The target is the small subunit of nitrite reductase [NAD(P)H] from Bacillota.

Target sequence: MLTKIQVARLDEIDRLGARTVTIGDREVAIFRLSDGTVRALENRCPHKAGRLSEGMVCGAAVHCPLHDWKIDLNSGQVREPDHGQVTVYETEIDEKDGAIYISL

Starting nanobody, numbered sequentially: QVQLVESGGGLVQAGGSLRLSCGASGTTRVINVMGWYRQASGKQRELVASIAYFGKTEYADSVKGRFTISRDNAKNTVYLQMNSLKPEDTAVYYCKASPVRIDGNEDYWGQGTQVTVSS

Predicted structure:
């Protein structure tokens, strides 16, 4: 059973930017893409645990700041030539107030 | 604004038990971490126990095995069961809550409840 938790509002996250929240012992990165949509991922690169929230958002990917690994923001998969997976959390936006929820 | 209300303090003989409660109100945000700190006269405030939203706990070494922290997420309430109380446990006990927030923590404190353990 997943729990839906409000973590942010759209106006708190710049396009092509990221913010973080901590829930329990989980740190989640929340990315806002150029089209205004959001993605939520575990804030830890599979290689050396870089903080993805500090990386550069390009299209639908983020570049890990430590070794420039590219992580797909839809799937959480590390793109070629590297490998690995980052947990992706489902998101929901309340259109009335811009509240962002994630399911954990 | 988040408000924390502690209850359950009082005077008890050494070896006795008390149960502290702290309810949080005034927010729709999930509270990430709730916990108890204490401050004895003339001393610095110290962590007693904390519990995260998903149940991970932390205890001060001085209370391990005697105190148990728990929480009810539906009521935004944290509890501290204090068994085998010693005079050294005498202090004002403060509830702390840290709601989920972007890029950091925003901590709230209760007004404190006195626990006095007589020898």
């Amino acid at each position: 059973m997943l729990t839906k938790i409000q973590v942010a509002r759209l106006d708190e996250i710049d396009r092509l930017g990221a913010r973080t929240v901590t829930i329990g012992d989980r740190e989640v990165a929340i990315f806002r893409l150029s089209d205004g949509t959001v993605r939520a991922l575990e804030n830890r690169c599979p290689h050396k645990a870089g903080r993805l929230s500090e990386g550069m958002v390009c299209g639908a990917a983020v570049h890990c700041p430590l070794h420039d690994w590219k992580i797909d923001l839809n799937s959480g998969q590390v793109r070629e030539p590297d490998h690995g997976q980052v947990t992706v959390y489902e998101t929901e936006i309340d259109e009335k107030d811009g509240a962002i929820y994630i399911s954990l | 604004q988040v408000q924390l209300v502690e209850s359950g303090g009082g005077l008890v003989q050494a070896g006795g038990s008390l149960r502290l409660s702290c309810g949080a109100s005034g927010t729709t945000r999930v509270i990430n971490v709730m916990g108890w700190y204490r401050q004895a006269s003339g001393k610095q405030r110290e962590l007693v126990a904390s519990i995260a939203y998903f149940g991970k706990t932390e205890y001060a070494d001085s209370v391990k095995g005697r105190f148990t922290i728990s929480r009810d997420n539906a009521k935004n309430t944290v509890y501290l069961q204090m068994n085998s109380l010693k005079p050294e446990d005498t202090a004002v006990y403060y509830c702390k809550a840290s709601p989920v927030r972007i890029d950091g923590n925003e901590d709230y404190w209760g007004q404190g409840t006195q626990v006095t353990v007589s020898s």

All structures and shifts in binding described here come from computation, and none has been checked by experiment.

The first mutant combines F54S and D103A. The binder's Phe54, in CDR2, rests against target Ile23 and Leu104, while its Asp103, in CDR3, forms a salt bridge with target Arg19 and hydrogen bonds with Thr20. Predicted affinity falls relative to the start. No reliable pose emerges, and either the lost ring or the lost charge could be responsible.

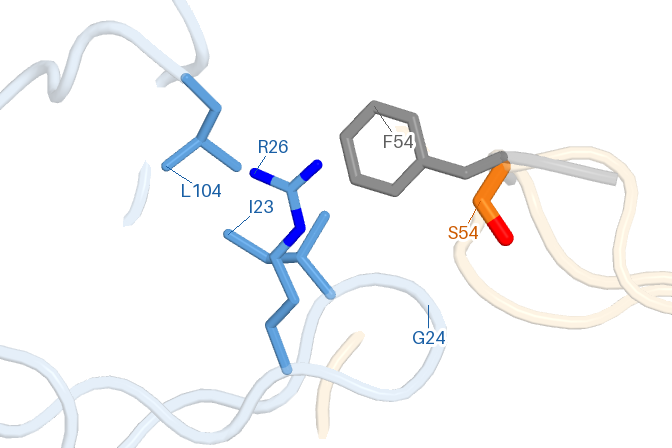
F54S overlaid on the earlier pose, with the old side chain gray, the new one orange, and target Ile23, Gly24, Arg26 and Leu104 blue. Each close-up shows one of several predicted models, with close polar atoms joined by dashes; the description keeps to bonds found in a majority of the models.

Y53W and R101E alter a tyrosine lying against target Ile5 and an arginine that only grazes target Thr20 and Val21. This mutant is a poorer predicted binder than the start. Its placement is uncertain, and added bulk cannot be separated from charge reversal.

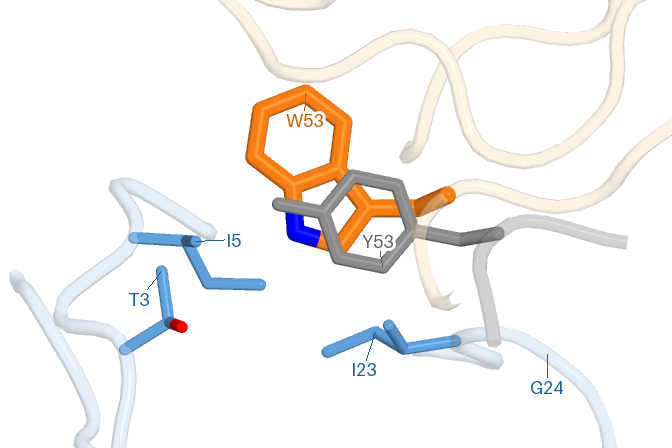
Y53W beside target Thr3, Ile5 and Ile23.

A52G changes an alanine with no lasting target contact, while D103N neutralizes the partner of target Arg19. Together they are predicted to weaken binding. Without a dependable model of the complex, the cause stays open.

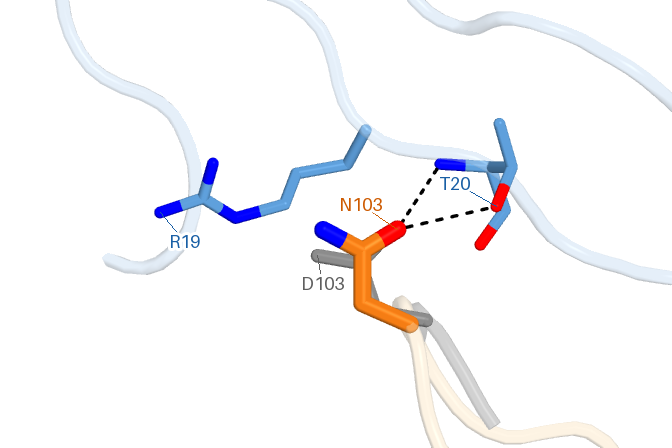
D103N with target Arg19 and Thr20.

Y53D, again made in the starting design, puts a carboxylate in place of the ring touching target Ile5. Predicted binding is reduced. The pose is unresolved, but a short, charged side chain is probably a poor partner for isoleucine.

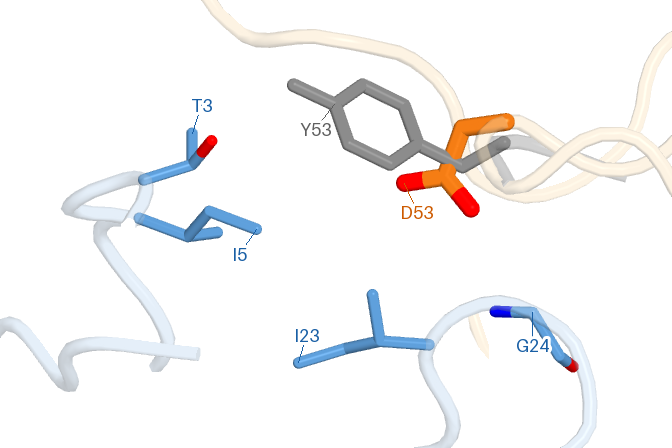
Y53D overlaid on the earlier pose, near target Ile5 and Ile23.

A52Q lengthens the noncontacting alanine, and I102V trims a CDR3 residue that lies against target Ala8, Arg19 and Val21. Predicted affinity rises, making this the best design so far. Gln52 reaches target Gly24, and Val102 sits against target Glu12 and Arg19. CDR1 also engages: Thr28 and the Val30 backbone hydrogen bond to target Gln6, and Arg29 meets target Ala8. Meanwhile Tyr53 leaves target Ile5, and Val100 leaves target Ile23. The binder seems to settle differently, though neither replacement can be credited alone.

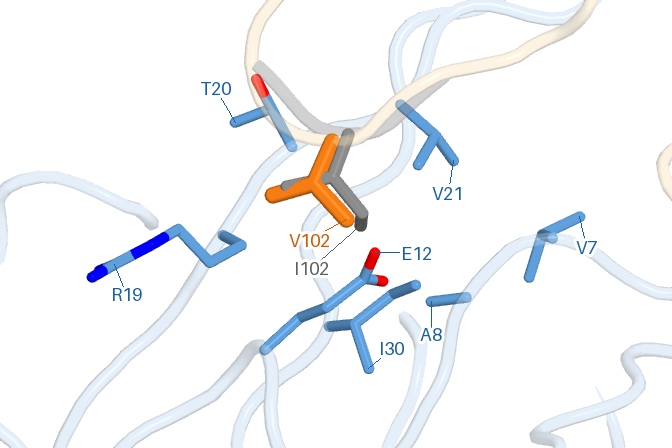
I102V among target Ala8, Glu12, Arg19 and Val21.

On that background come N32D and Y53F. Asn32 hydrogen bonds to the target backbone at Thr22 and Gly24, and both it and Tyr53 touch target Ile23. The pair is predicted to boost binding and is carried forward. Asp32 keeps the Ile23 and Gly24 contacts, and Phe53 lies on target Thr3 and Ile5. Binder Lys56 gains a salt bridge to target Asp25, while Phe54 loses contact with target Arg26. A ring without a hydroxyl may suit this largely nonpolar patch, although its effect is not isolated.

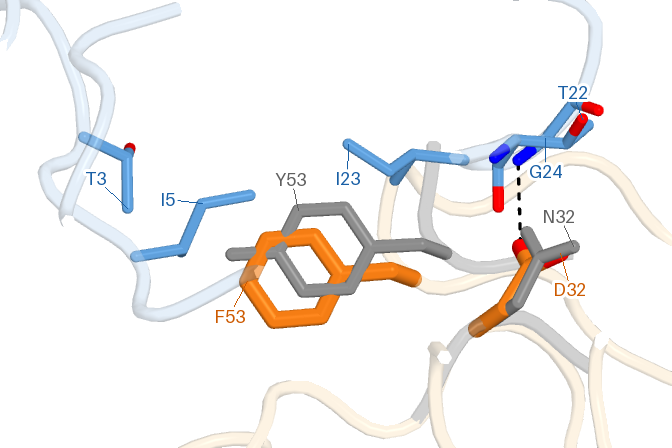
N32D and Y53F with target Thr3, Ile5, Thr22, Ile23 and Gly24.

Q52N shortens the amide side chain resting on target Gly24. Predicted binding is improved, and the replacement is kept. Asn52 only brushes Gly24, but Phe53 trades target Thr3 for Ile23, and Phe54 adds target Gly24 and Arg26. The smaller residue plausibly lets the neighboring rings seat more closely.

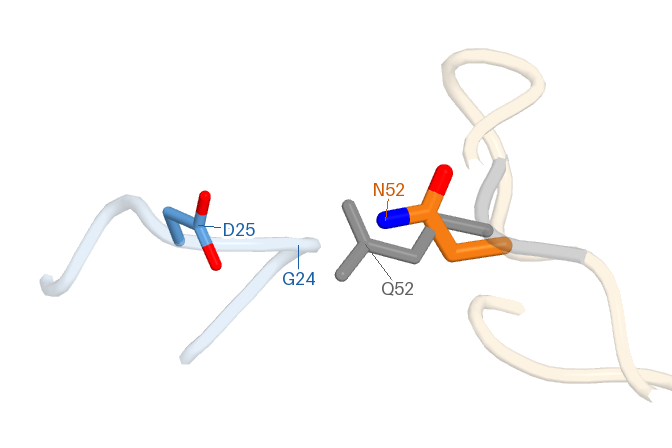
Q52N near target Gly24 and Asp25.

D103E adds a methylene to the acid that pairs with target Arg19 and hydrogen bonds to Thr20. Predicted affinity falls sharply. The binder can no longer be placed with confidence. Since the charge is conserved, the position of the carboxylate may be the problem.

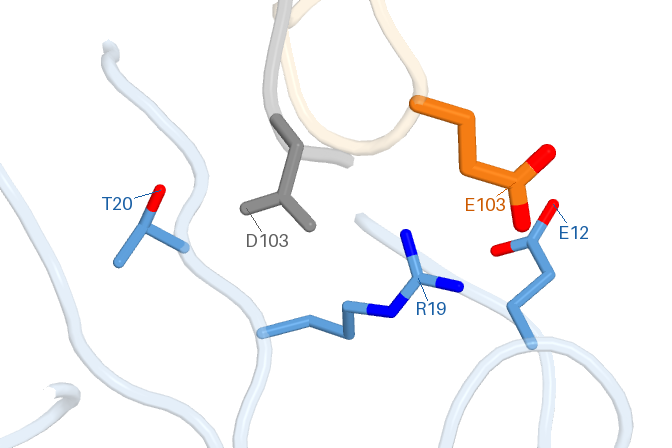
D103E overlaid on the earlier pose, with target Glu12, Arg19 and Thr20.

P99V replaces a CDR3 proline that has no stable contact with the target. The mutant is a better predicted binder and becomes the best design so far. Val99 makes no stable contact either, while Arg29 loses target Ala8 and Val100 loses target Val7. The contacts do not explain the gain, though releasing proline's backbone constraint might help the loop.

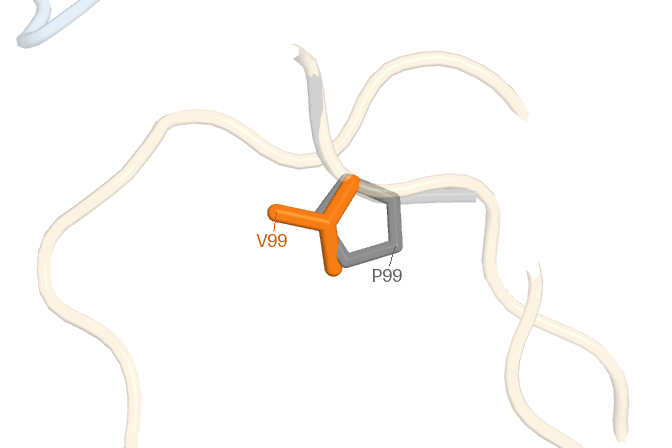
P99V, with no target residue close enough to draw.

V30L and V102M enlarge two valines. The first touches target Ile5 and shares a backbone hydrogen bond with Gln6, and the second lies against target Glu12 and Arg19. The combination is predicted to diminish binding greatly. Yet Leu30 adds target Val7 and Ile23, and Met102 adds target Ala8, Ile13 and Val21. Binder Val100 loses its contact with Ile23, so the extra bulk may disturb the fit despite touching more of the target.

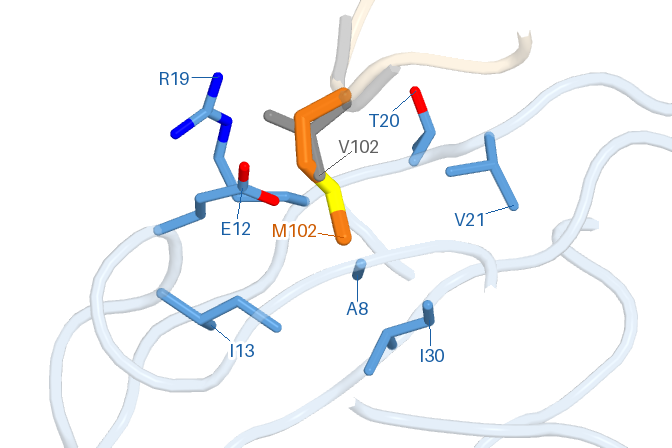
V102M among target Ala8, Glu12, Ile13, Arg19 and Val21.

R29H replaces a CDR1 arginine that forms a salt bridge with target Glu12 but also sits near the positive target Arg9. Predicted binding is essentially unchanged, and Arg29 stays. His29 hydrogen bonds to target Gln6 and touches Ala8. Losing an attraction and a repulsion together may roughly cancel.

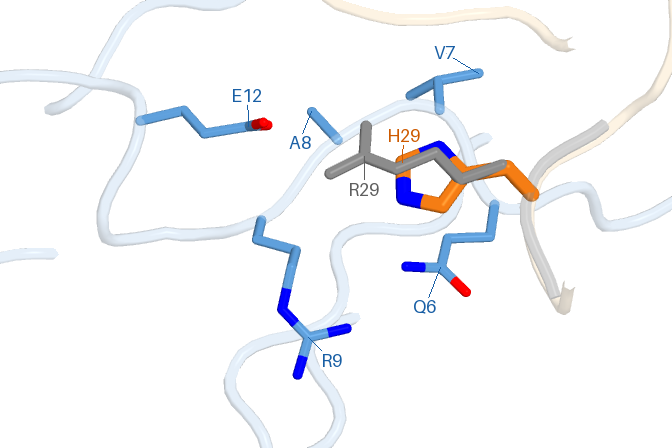
R29H with target Gln6, Ala8, Arg9 and Glu12.

R29K changes the same arginine, while F54W enlarges the ring nestled among target Ile23, Gly24, Arg26 and Leu104. This is a far poorer predicted binder than the best design so far. Lys29 touches target Gln6 and lacks the salt bridge. Trp54 gains a hydrogen bond to the target's Ile23 backbone but loses Gly24. Keeping a positive charge without its partner could be costly, as could the larger ring.

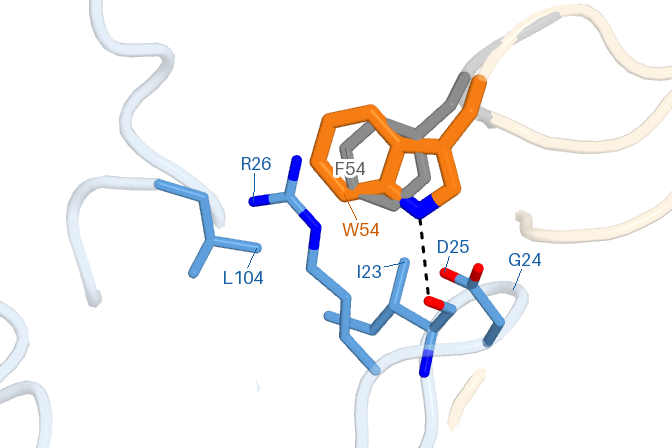
F54W beside target Ile23, Gly24, Arg26 and Leu104.

D103A, now on its own, removes the carboxylate that engages target Arg19 and Thr20. Predicted affinity holds about level, and the replacement is not adopted. Ala103 has no persistent contact, while Val102 picks up target Val21, perhaps compensating. The aspartate's polar network appears to contribute little net benefit in this design, possibly because water solvates those groups about as well.

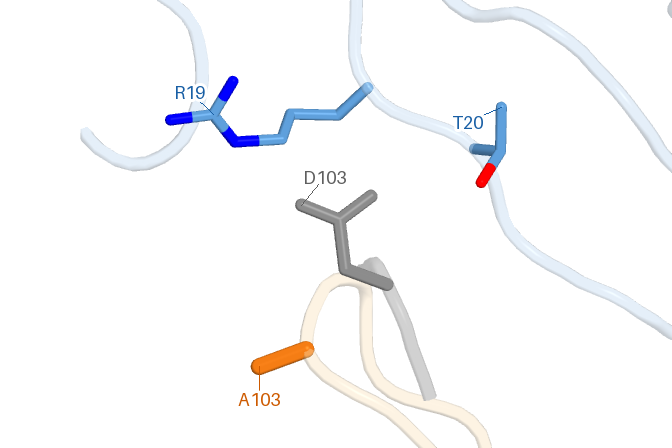
D103A with target Arg19 and Thr20.

F54I and D103G remove both the ring that reaches target Leu104 and the acid paired with target Arg19. Predicted binding is reduced. Ile54 touches only target Gly24 and Asp25, giving up Ile23, Arg26 and Leu104, while Gly103 keeps the backbone hydrogen bond to target Thr20. The lost aromatic packing is a plausible cause, but glycine may also loosen CDR3.

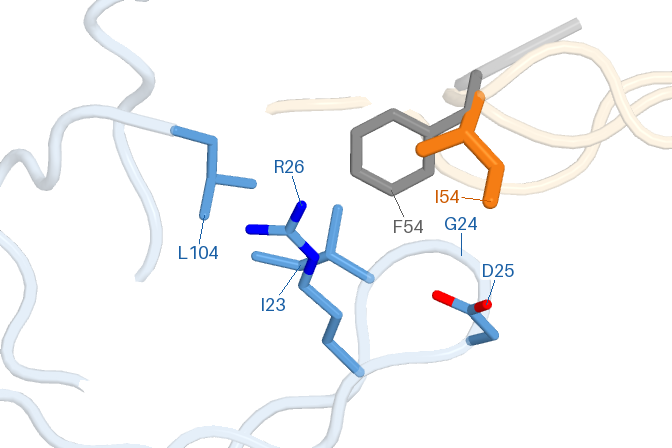
F54I near target Ile23, Gly24, Asp25 and Leu104.

R29Y with F54W places large aromatics where arginine pairs with target Glu12 and phenylalanine spans target Ile23, Gly24, Arg26 and Leu104. The two are predicted to weaken binding. Tyr29 hydrogen bonds to target Gln6 and Arg9, and Trp54 again trades Gly24 for a backbone hydrogen bond. Both Trp54 mutants lose ground, which casts suspicion on tryptophan, but both also lose the Glu12 salt bridge.

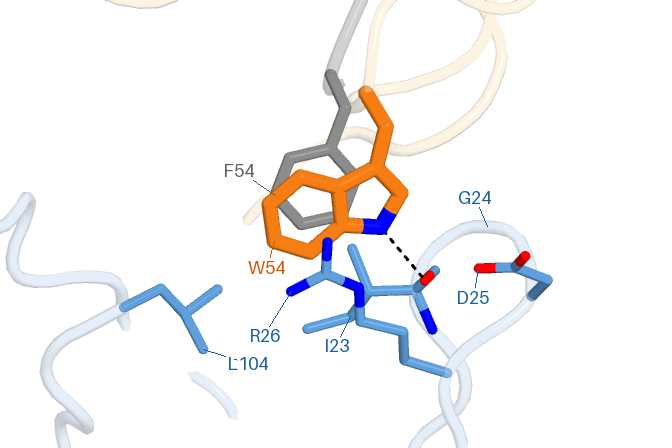
F54W with target Ile23, Gly24, Arg26 and Leu104.

F53S removes the ring covering target Ile5 and Ile23. Predicted affinity falls steeply. Ser53 scarcely reaches Ile23, and neighboring Phe54 loses target Leu104. Phe53 therefore seems both to bury nonpolar surface and to support the adjacent ring.

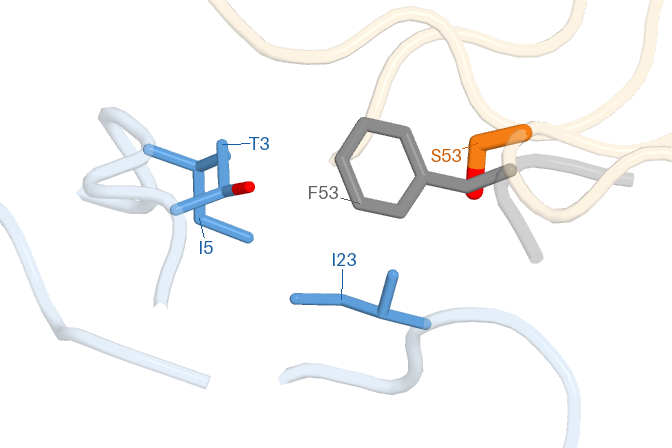
F53S beside target Thr3, Ile5 and Ile23.

V102Q puts an amide where valine lies against target Glu12 and Arg19. The result is a much poorer predicted binder. Gln102 keeps both contacts and adds a hydrogen bond to Arg19, but binder Asp103 no longer packs against that arginine. The new bond probably fails to repay the cost of accommodating a longer, polar side chain.

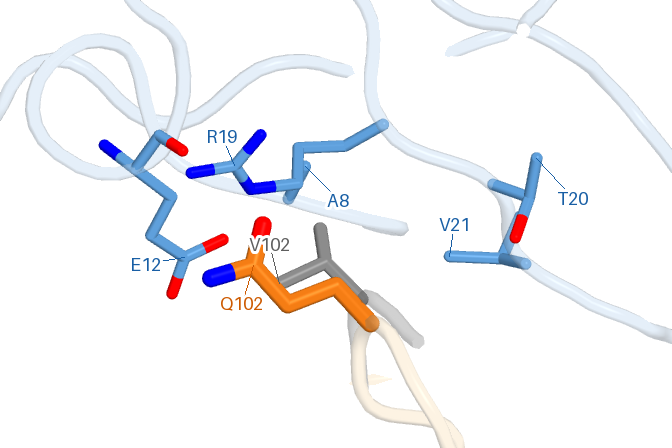
V102Q among target Ala8, Glu12, Arg19 and Val21.

D103Y substitutes an aromatic ring for the acid bonded to target Arg19 and Thr20. Predicted binding stays about the same, so Asp103 remains. Tyr103 only skims target Glu12 and Arg19, and Val102 again gains target Val21. With alanine and tyrosine both tolerated, size alone seems unlikely to explain the earlier glutamate result.

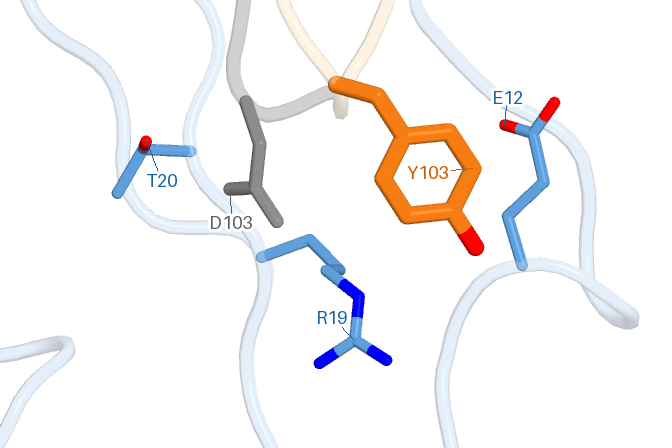
D103Y with target Glu12, Arg19 and Thr20.

The best design overall carries N32D, A52N, Y53F, P99V and I102V, and is a far better predicted binder than the start, with a confidently modelled interface.

Final sequence: QVQLVESGGGLVQAGGSLRLSCGASGTTRVIDVMGWYRQASGKQRELVASINFFGKTEYADSVKGRFTISRDNAKNTVYLQMNSLKPEDTAVYYCKASVVRVDGNEDYWGQGTQVTVSS

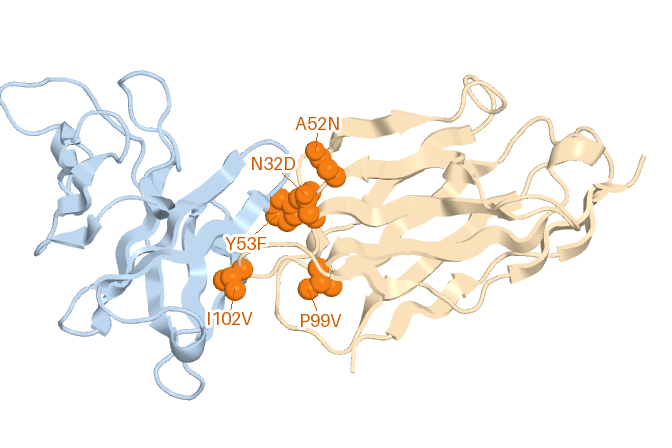
The final complex, with the target pale blue, the binder pale orange, and side chains that differ from the start as orange spheres.

For this target, the predictions favor phenylalanines at binder positions 53 and 54, covering target Ile5, Ile23 and Leu104, with asparagine preferred to glutamine beside them at 52. In CDR1, the favored design hydrogen bonds to target Gln6 through Thr28 and the Val30 backbone, and to target Gly24 through Asp32. Position 29 accepts arginine or histidine. In CDR3, valine is preferred to proline at 99, Val100 covers target Val21 and Ile23, and a compact, nonpolar valine suits 102. Asp103 looks like an anchor, yet alanine or tyrosine serves about as well in the final design.

The predictions argue against small polar residues at binder position 53, glutamine at 102 and glutamate at 103. They also disfavor replacing Phe54 or enlarging Val30 and Val102 together, although that evidence comes only from paired replacements. Across these mutants, preserving the fit of the rings and valines is a better guide to predicted affinity than adding contacts or hydrogen bonds.